The target was a *Flavobacterium* protein containing the N-terminal domain of the lysozyme inhibitor LprI. Its site was a mostly helical surface, mixing aromatic, aliphatic and charged side chains, together with an aromatic-rich loop.

Target sequence: MNLKMMLLLIFPLASCLAQEINVRYQDSLVLLEKDLVKCIKEHSDNELDCRMEYYHALQYYEKEVYYAVSKIRDKTNTKAQTDEFIKAEVKWKDSSYWYLAKIMKEFQKTHPGKFVWTKGPGIKADARMFYQKNAQYFKDRINYLLSLVKS

Starting binder, 68 residues: MNFELYRTLTRMQQYAVPGFEEEIRKIAEKLVKEDRELLEKVYEAADLLADKPKKTIKKIIEEVLEES

In silico complex, binder last:
Amino acid sequence: MNLKMMLLLIFPLASCLAQEINVRYQDSLVLLEKDLVKCIKEHSDNELDCRMEYYHALQYYEKEVYYAVSKIRDKTNTKAQTDEFIKAEVKWKDSSYWYLAKIMKEFQKTHPGKFVWTKGPGIKADARMFYQKNAQYFKDRINYLLSLVKS
Amino acid sequence: MNFELYRTLTRMQQYAVPGFEEEIRKIAEKLVKEDRELLEKVYEAADLLADKPKKTIKKIIEEVLEES
Repeated sequence: MNLKMMLLLIFPLASCLAQEINVRYQDSLVLLEKDLVKCIKEHSDNELDCRMEYYHALQYYEKEVYYAVSKIRDKTNTKAQTDEFIKAEVKWKDSSYWYLAKIMKEFQKTHPGKFVWTKGPGIKADARMFYQKNAQYFKDRINYLLSLVKS
Repeated sequence: MNFELYRTLTRMQQYAVPGFEEEIRKIAEKLVKEDRELLEKVYEAADLLADKPKKTIKKIIEEVLEES
């Protein structure tokens, strides 16, 4: 095996790692969706608790995906590019907190002084929407991160 | 299912805004008395949060644990 063939094998190995984490975490996201649906069916009077658990599982997976993507990118990134990626994650994490504050403020315009766990006829639907928006924000981030290691 | 853990973490996260931080303390004070293991799990799970709510929640839990 000559040096050019060894270099060609190095590039396919990095692509295989990227494909592996994409398959792993896409499968994990599919399973999380199935778990949410099952939880809501089995705990219909605890739907919001199911959505809380789903949201926090997405927070966990965003952290794991960030580390996995970061590890792959560090193999080819300069130190400056690595530092920029770290700063972007910190900035995105801060944005997720401000997004949470924004959608809570929107909820409280309709329900002054209330929180999404307050009982009331109009609150359950708006609380569901609150959690759906929050979950989608993290799902979008996870998919974005995974896209960064696809060719 | 970890409903109690994530319910607690979510409520503390949402209270980690000006004007509502005392609500975090009330929750922690109840849990240190009734379910200390759950409070300690919430403390560790707060590492999932953004820096500002994380620091607020962990500081309050540390104070409550020390005072008990």

The binder initially met the target through its first helix and a second patch around the loop between its third and fourth helices. All structures and effects here were computed, not measured, with each outcome resting on the rating of a predicted interface. Each design was made from the best one so far, called the parent.

## Design 1: positions 15 and 49

The binder received phenylalanine in place of Tyr15 and valine in place of Leu49. Tyr15, in the first helix, had rested on the target's Phe115 and Trp117, while the loop residue Leu49 grazed its Gln59 and Lys93. Predicted affinity fell. No reliable pose emerged, so neither the lost hydroxyl nor the shorter loop side chain could be blamed.

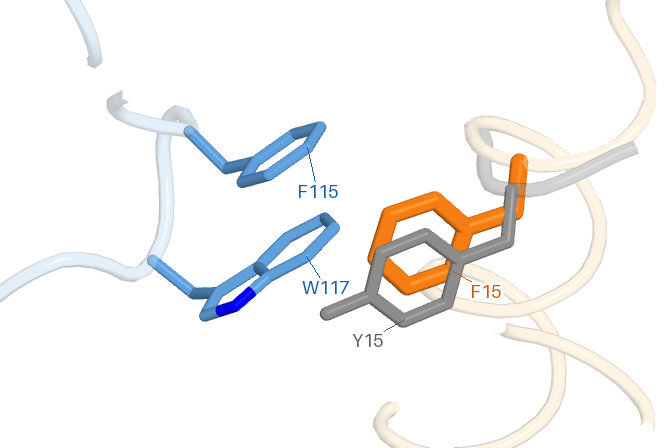
Phenylalanine in place of Tyr15 by target Phe115 and Trp117, with the old side chain gray, the new orange and the target's residues blue. The close-ups each come from a single predicted structure, whose polar contacts are dashed; only those that persist from model to model count as bonds in the text.

## Design 2: position 52

Arginine went in place of Lys52, a fourth-helix residue that brushed the target's Tyr97 and Trp98. The design scored level with the parent and was not kept. Arginine settled against Tyr97, but binder Asn2 lost its backbone hydrogen bond to target Glu53, perhaps offsetting any gain.

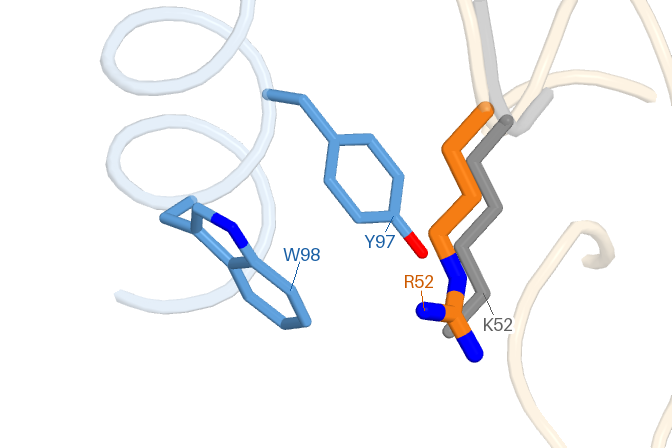
Arginine in place of Lys52, with target Tyr97 and Trp98.

## Design 3: position 51

This design had leucine in place of Asp51, a loop residue without steady target contact. The mutation was computed to be unfavorable, and the binder could not be placed confidently. Contacts did not explain this, though aspartate may have helped shape the start of the fourth helix.

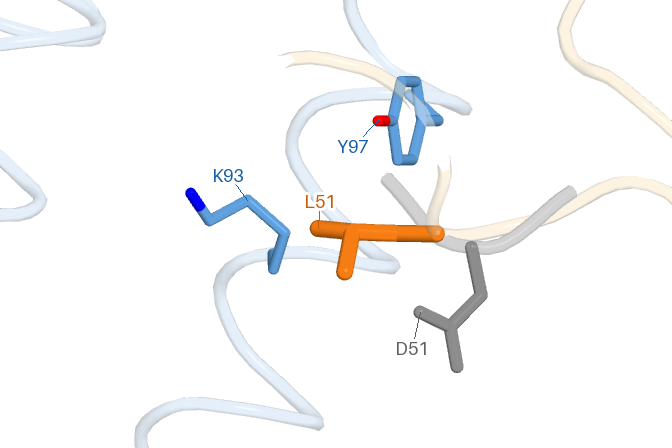
Leucine in place of Asp51, with target Lys93 and Tyr97.

## Design 4: position 3

Asparagine stood in place of Phe3, whose ring, early in the first helix, lay against target Cys39, His43, Asn46, Asp49, Cys50 and Glu53. The design was predicted to bind more weakly. Its pose was uncertain, but a small amide probably could not cover the same surface.

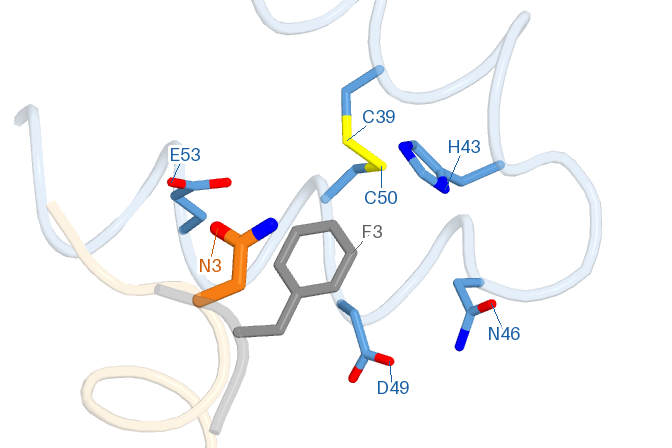
Asparagine in place of Phe3, laid onto the parent's pose, with target Cys39, His43, Cys50 and Glu53.

## Design 5: positions 10 and 15

The first helix took aspartate in place of Thr10 and leucine in place of Tyr15. Thr10 had touched target Met52 and Tyr131 and hydrogen-bonded to His56, while Tyr15 lay on target Phe115 and Trp117. Predicted affinity rose sharply, and this design became the parent.

Asp10 kept threonine's partners and added a hydrogen bond to Tyr131. Leu15 still met both aromatic rings, although binder Leu9 slipped off target His56. A carboxylate plausibly suited the neighboring histidine and tyrosine, both able to donate hydrogen bonds, but neither mutation was tested alone.

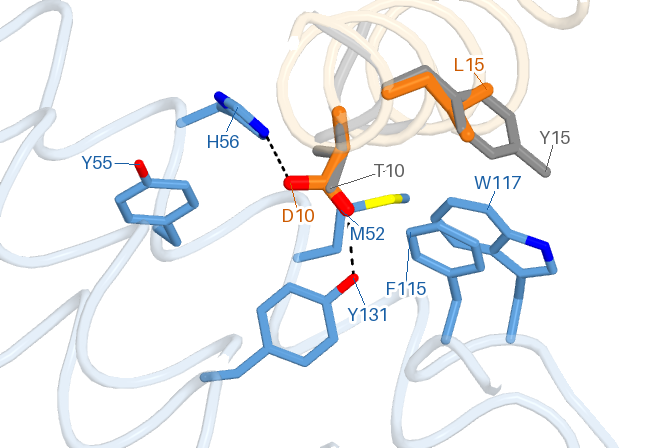
Aspartate in place of Thr10 and leucine in place of Tyr15, with target His56, Tyr131, Phe115 and Trp117.

## Design 6: position 14

Arginine was put in place of Gln14, which reached from the first helix to target Met104, Trp117 and Phe130. The design scored far below the parent. Arginine retained those neighbors and added Leu100, so the cost may have come from pushing a bulky, charged group among nonpolar side chains.

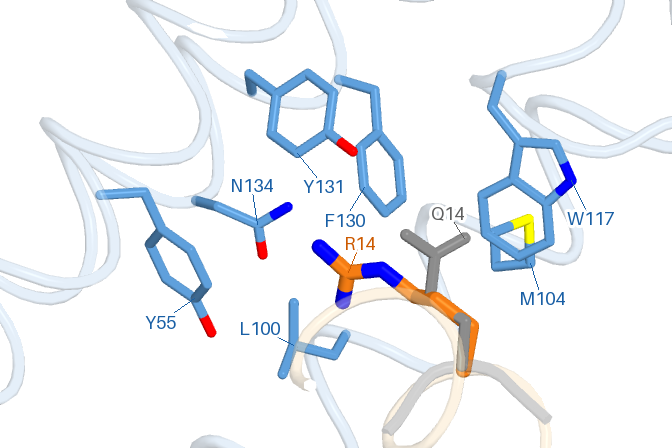
Arginine in place of Gln14, with target Leu100, Met104, Trp117 and Phe130.

## Design 7: positions 13 and 53

Valine in place of Gln13 was paired with leucine in place of Pro53. Gln13, in the first helix, had touched target Leu100, and Pro53, in the fourth, target Tyr97. The pair was predicted to destabilize the complex severely. No dependable pose was found, and either valine's weaker helix preference or the loss of proline's rigid ring could have mattered.

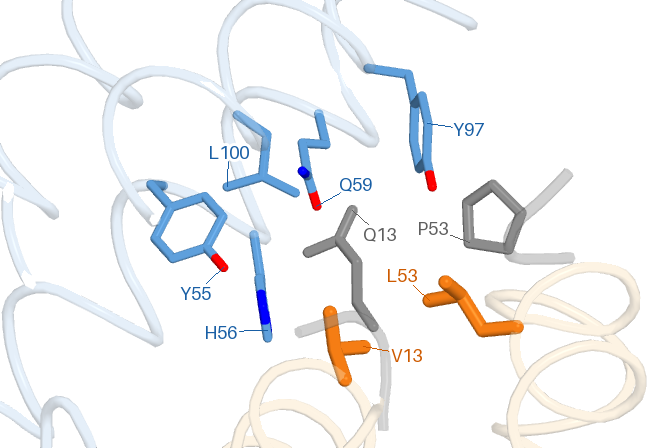
Valine in place of Gln13 and leucine in place of Pro53, with target Leu100 and Tyr97.

## Design 8: position 11

The first helix carried tryptophan in place of Arg11, which had leaned on target Trp117. Predicted affinity fell steeply, leaving no trustworthy pose. A flexible arginine can lie along an aromatic face, and a rigid indole may not have fitted the same space.

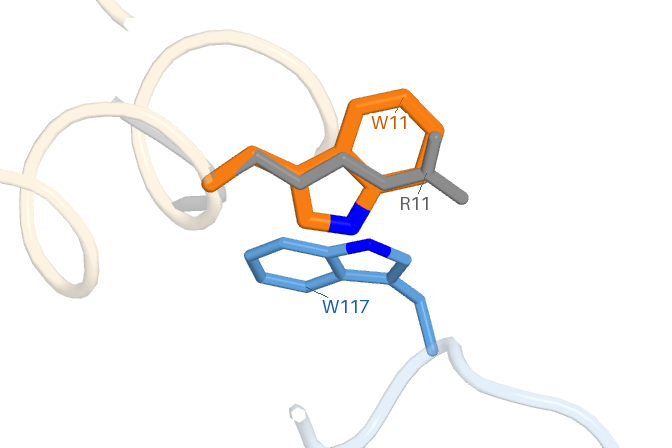
Tryptophan in place of Arg11, with target Trp117.

## Design 9: position 20

Glutamine went in place of Phe20, a loop residue resting against target Phe115. The mutation was computed to be about neutral, and the parent stayed. Glutamine hardly reached Phe115, suggesting that this aromatic contact had contributed little.

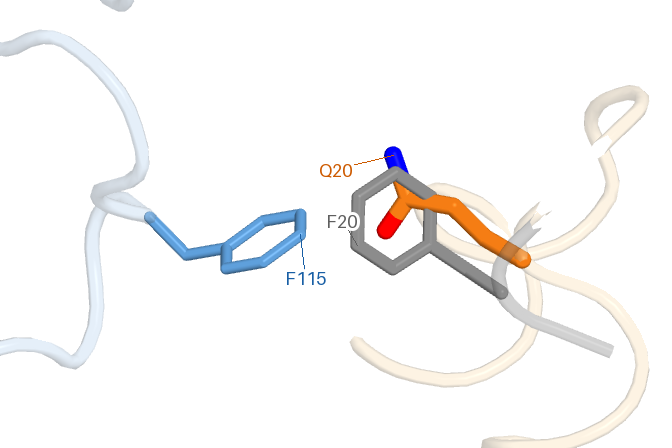
Glutamine in place of Phe20, with target Phe115.

## Design 10: positions 7 and 10

This design combined tyrosine in place of Arg7 with proline in place of Asp10. Both first-helix residues had touched target Met52, with Arg7 forming a salt bridge to its Asp49 and Asp10 hydrogen-bonding to its His56 and Tyr131. The binder was predicted to bind much more weakly.

The pose shifted. Tyr7 exchanged the salt bridge for a hydrogen bond, and Pro10 made none of aspartate's hydrogen bonds. Lost charge pairing and a proline-distorted helix were both plausible causes.

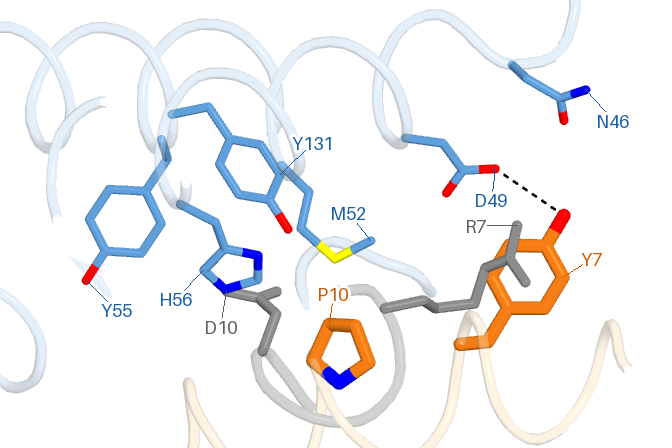
Tyrosine in place of Arg7 and proline in place of Asp10, with target Asp49, Met52, His56 and Tyr131.

## Design 11: positions 10 and 49

Glutamate in place of Asp10 came with phenylalanine in place of Leu49. Asp10 had linked target His56 and Tyr131, whereas Leu49 only skimmed target Gln59 and Lys93. The design scored below the parent. Glu10 bonded to His56 and Gln59 but left Tyr131, and Phe49 remained marginal. The longer acid may have overshot, although its effect was not isolated.

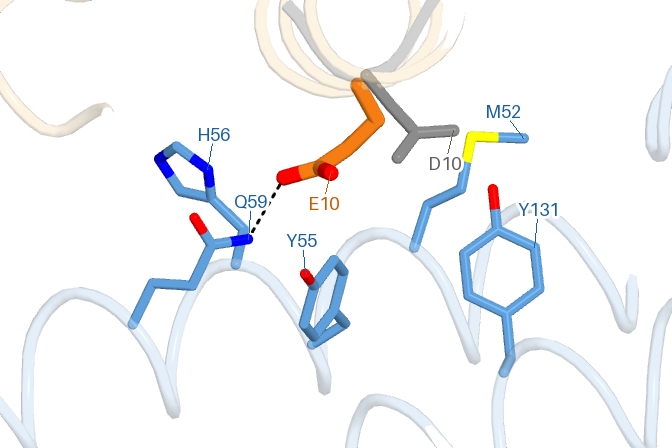
Glutamate in place of Asp10, with target His56, Gln59 and Tyr131.

## Design 12: position 14

Histidine stood in place of Gln14, the neighbor of target Met104, Trp117 and Phe130. The mutation was computed to be strongly unfavorable. Like arginine, histidine kept these contacts and added Leu100. This pocket apparently preferred a slim, neutral amide to either larger group.

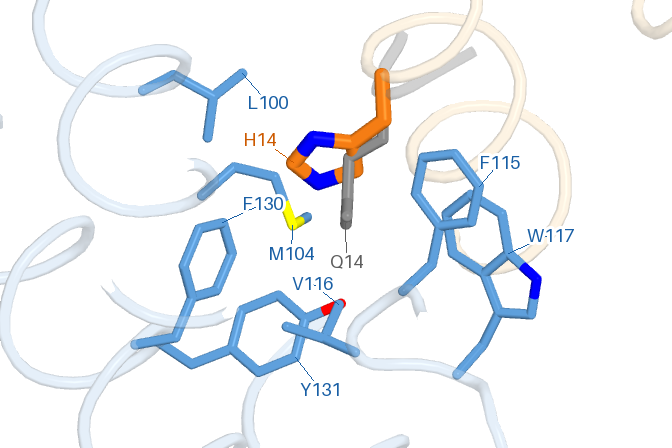
Histidine in place of Gln14, with target Leu100, Met104, Trp117 and Phe130.

## Design 13: position 54

The fourth helix took tyrosine in place of Lys54, which had no lasting contact with the target. The design was predicted to bind more tightly and became the parent. Tyr54 hydrogen-bonded to target Gln59, probably giving this helix another anchor. Elsewhere, binder Leu9 regained target His56, while binder Ala50 parted from target Lys93.

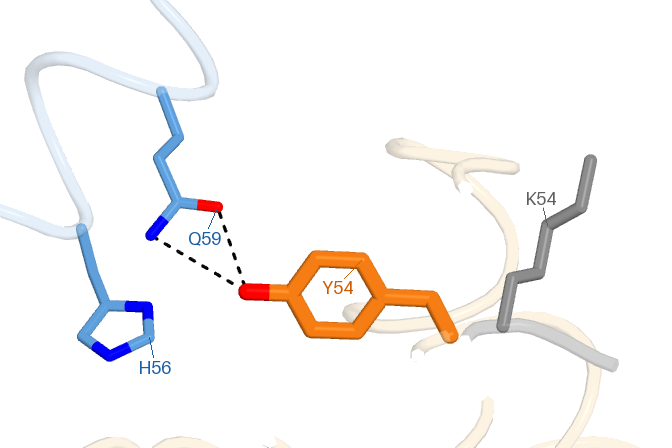
Tyrosine in place of Lys54, with target His56 and Gln59.

## Design 14: position 3

Aspartate was put in place of Phe3, which in this parent covered target Cys39, Asn46, Asp49, Cys50 and Glu53. Predicted affinity fell. Asp3 found no steady partner, the pose moved, and binder Asn2 and Tyr6 lost Glu53. Nearby acids may have repelled it, but the earlier asparagine result suggested that losing the ring was the common problem.

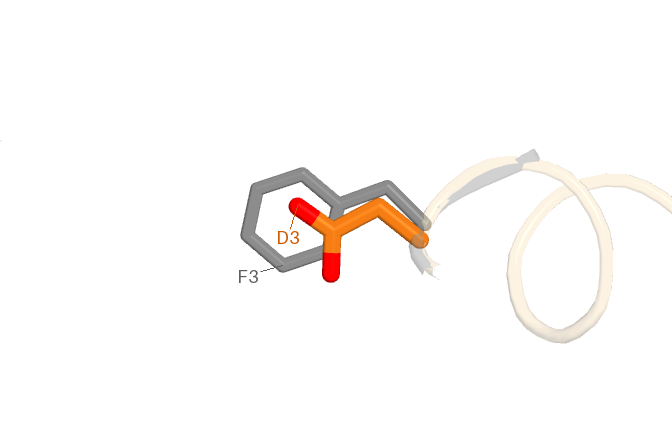
Aspartate in place of Phe3, with the parent laid onto the new pose and no target residue near enough to draw.

## Design 15: position 50

The loop before the fourth helix received aspartate in place of Ala50, which now lacked a steady target partner. The mutation was predicted to stabilize the complex and was carried forward. Asp50 formed a salt bridge with target Lys93, a charge pairing unavailable to alanine and the likely source of the gain.

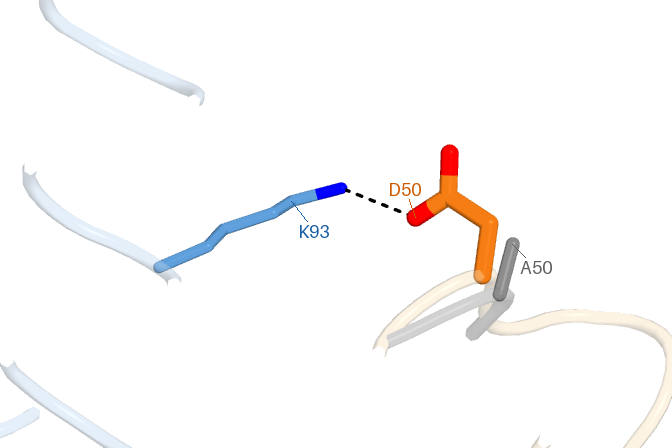
Aspartate in place of Ala50, with target Lys93.

## Design 16: positions 52 and 53

Arginine in place of Lys52 accompanied glutamine in place of Pro53. Lys52 had grazed target Tyr97, and Pro53 had sat against it. The design scored far below the parent.

Both new residues touched Tyr97, and Arg52 formed a salt bridge with target Asp94, but the binder's N-terminal end lost contacts with target Cys39 and Glu53. Since Arg52 alone had been neutral in an earlier parent, suspicion fell on losing proline, which may have held the fourth helix in position.

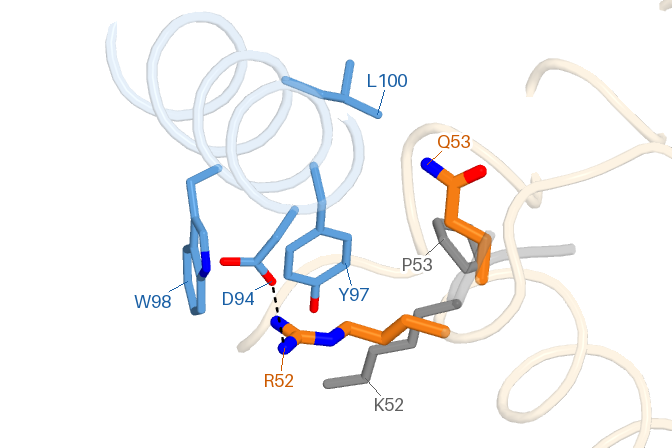
Arginine in place of Lys52 and glutamine in place of Pro53, with target Asp94 and Tyr97.

## Design 17: positions 2 and 52

This design had lysine in place of Asn2 and arginine in place of Lys52. Just before the first helix, Asn2 had bonded through its backbone to target Glu53, while Lys52 brushed target Tyr97. Predicted affinity barely moved, and the parent was retained. Lys2 touched target His43 instead, and Arg52 again paired with target Asp94, showing that a new salt bridge need not bring a net gain.

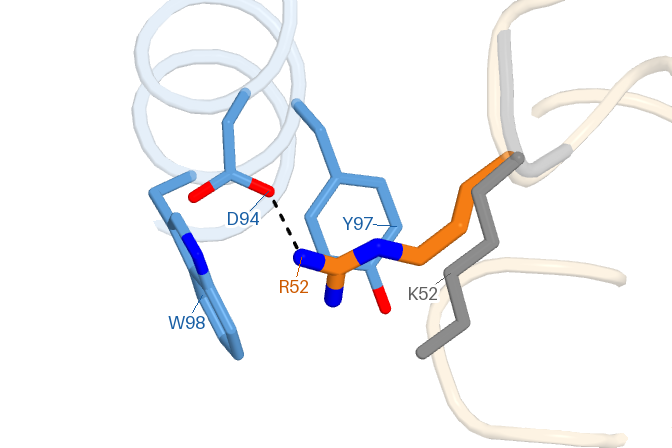
Arginine in place of Lys52, with target Asp94, Tyr97 and Trp98.

## Design 18: positions 6 and 52

Phenylalanine in place of Tyr6 was combined with arginine in place of Lys52. Tyr6, in the first helix, had lain on target Glu53 and His56, and Lys52 lightly touched target Tyr97. The pair was computed to be roughly neutral and was not adopted. Phe6 kept both partners and added target Leu3, while Arg52 bridged to target Asp94. The tyrosine hydroxyl therefore seemed dispensable.

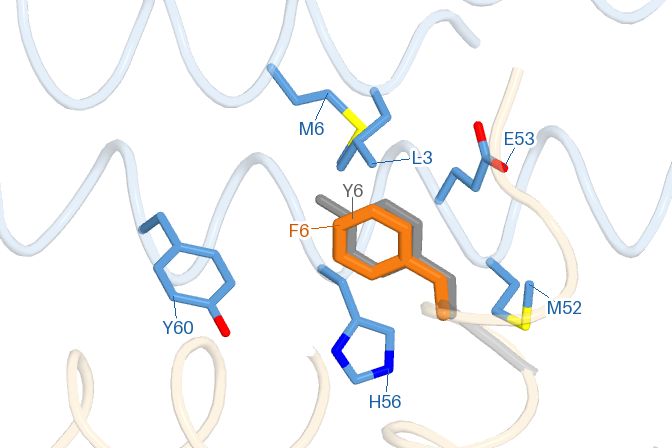
Phenylalanine in place of Tyr6, with target Leu3, Glu53 and His56.

## What the target wanted

The best binder was design 15, which scored far above the start and had a confidently predicted interface. It carried Asp10, Leu15, Asp50 and Tyr54.

Final sequence: MNFELYRTLDRMQQLAVPGFEEEIRKIAEKLVKEDRELLEKVYEAADLLDDKPYKTIKKIIEEVLEES

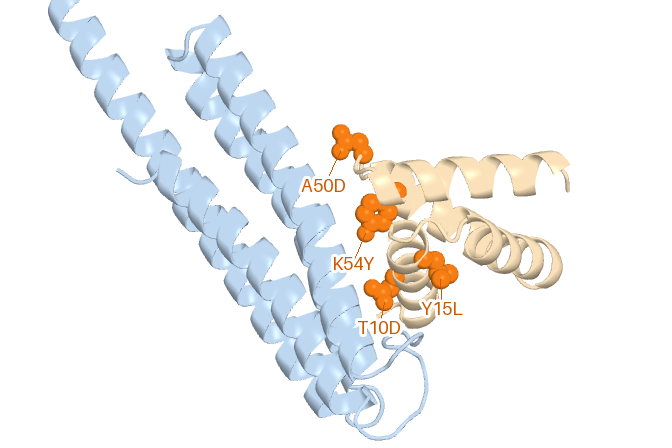
The final complex, with the target pale blue, the binder pale orange and side chains that differ from the start as orange spheres.

Along the binder's first helix, the predictions favored an aromatic ring at position 3, arginine at 11 against target Trp117, and glutamine at 14 beside target Met104 and Phe130. From paired mutations, they also favored aspartate at 10 between target His56 and Tyr131, leucine at 15, and keeping Arg7 and Gln13. In the second patch, they favored aspartate at 50 for target Lys93, tyrosine at 54 for target Gln59, and keeping Asp51 and probably Pro53.

Binder positions 2, 6, 20 and 52 appeared to tolerate the mutations tried. The predictions argued against small polar residues at 3, bulkier groups at 11 or 14, leucine at 51 and, less certainly, proline or a longer acid at 10.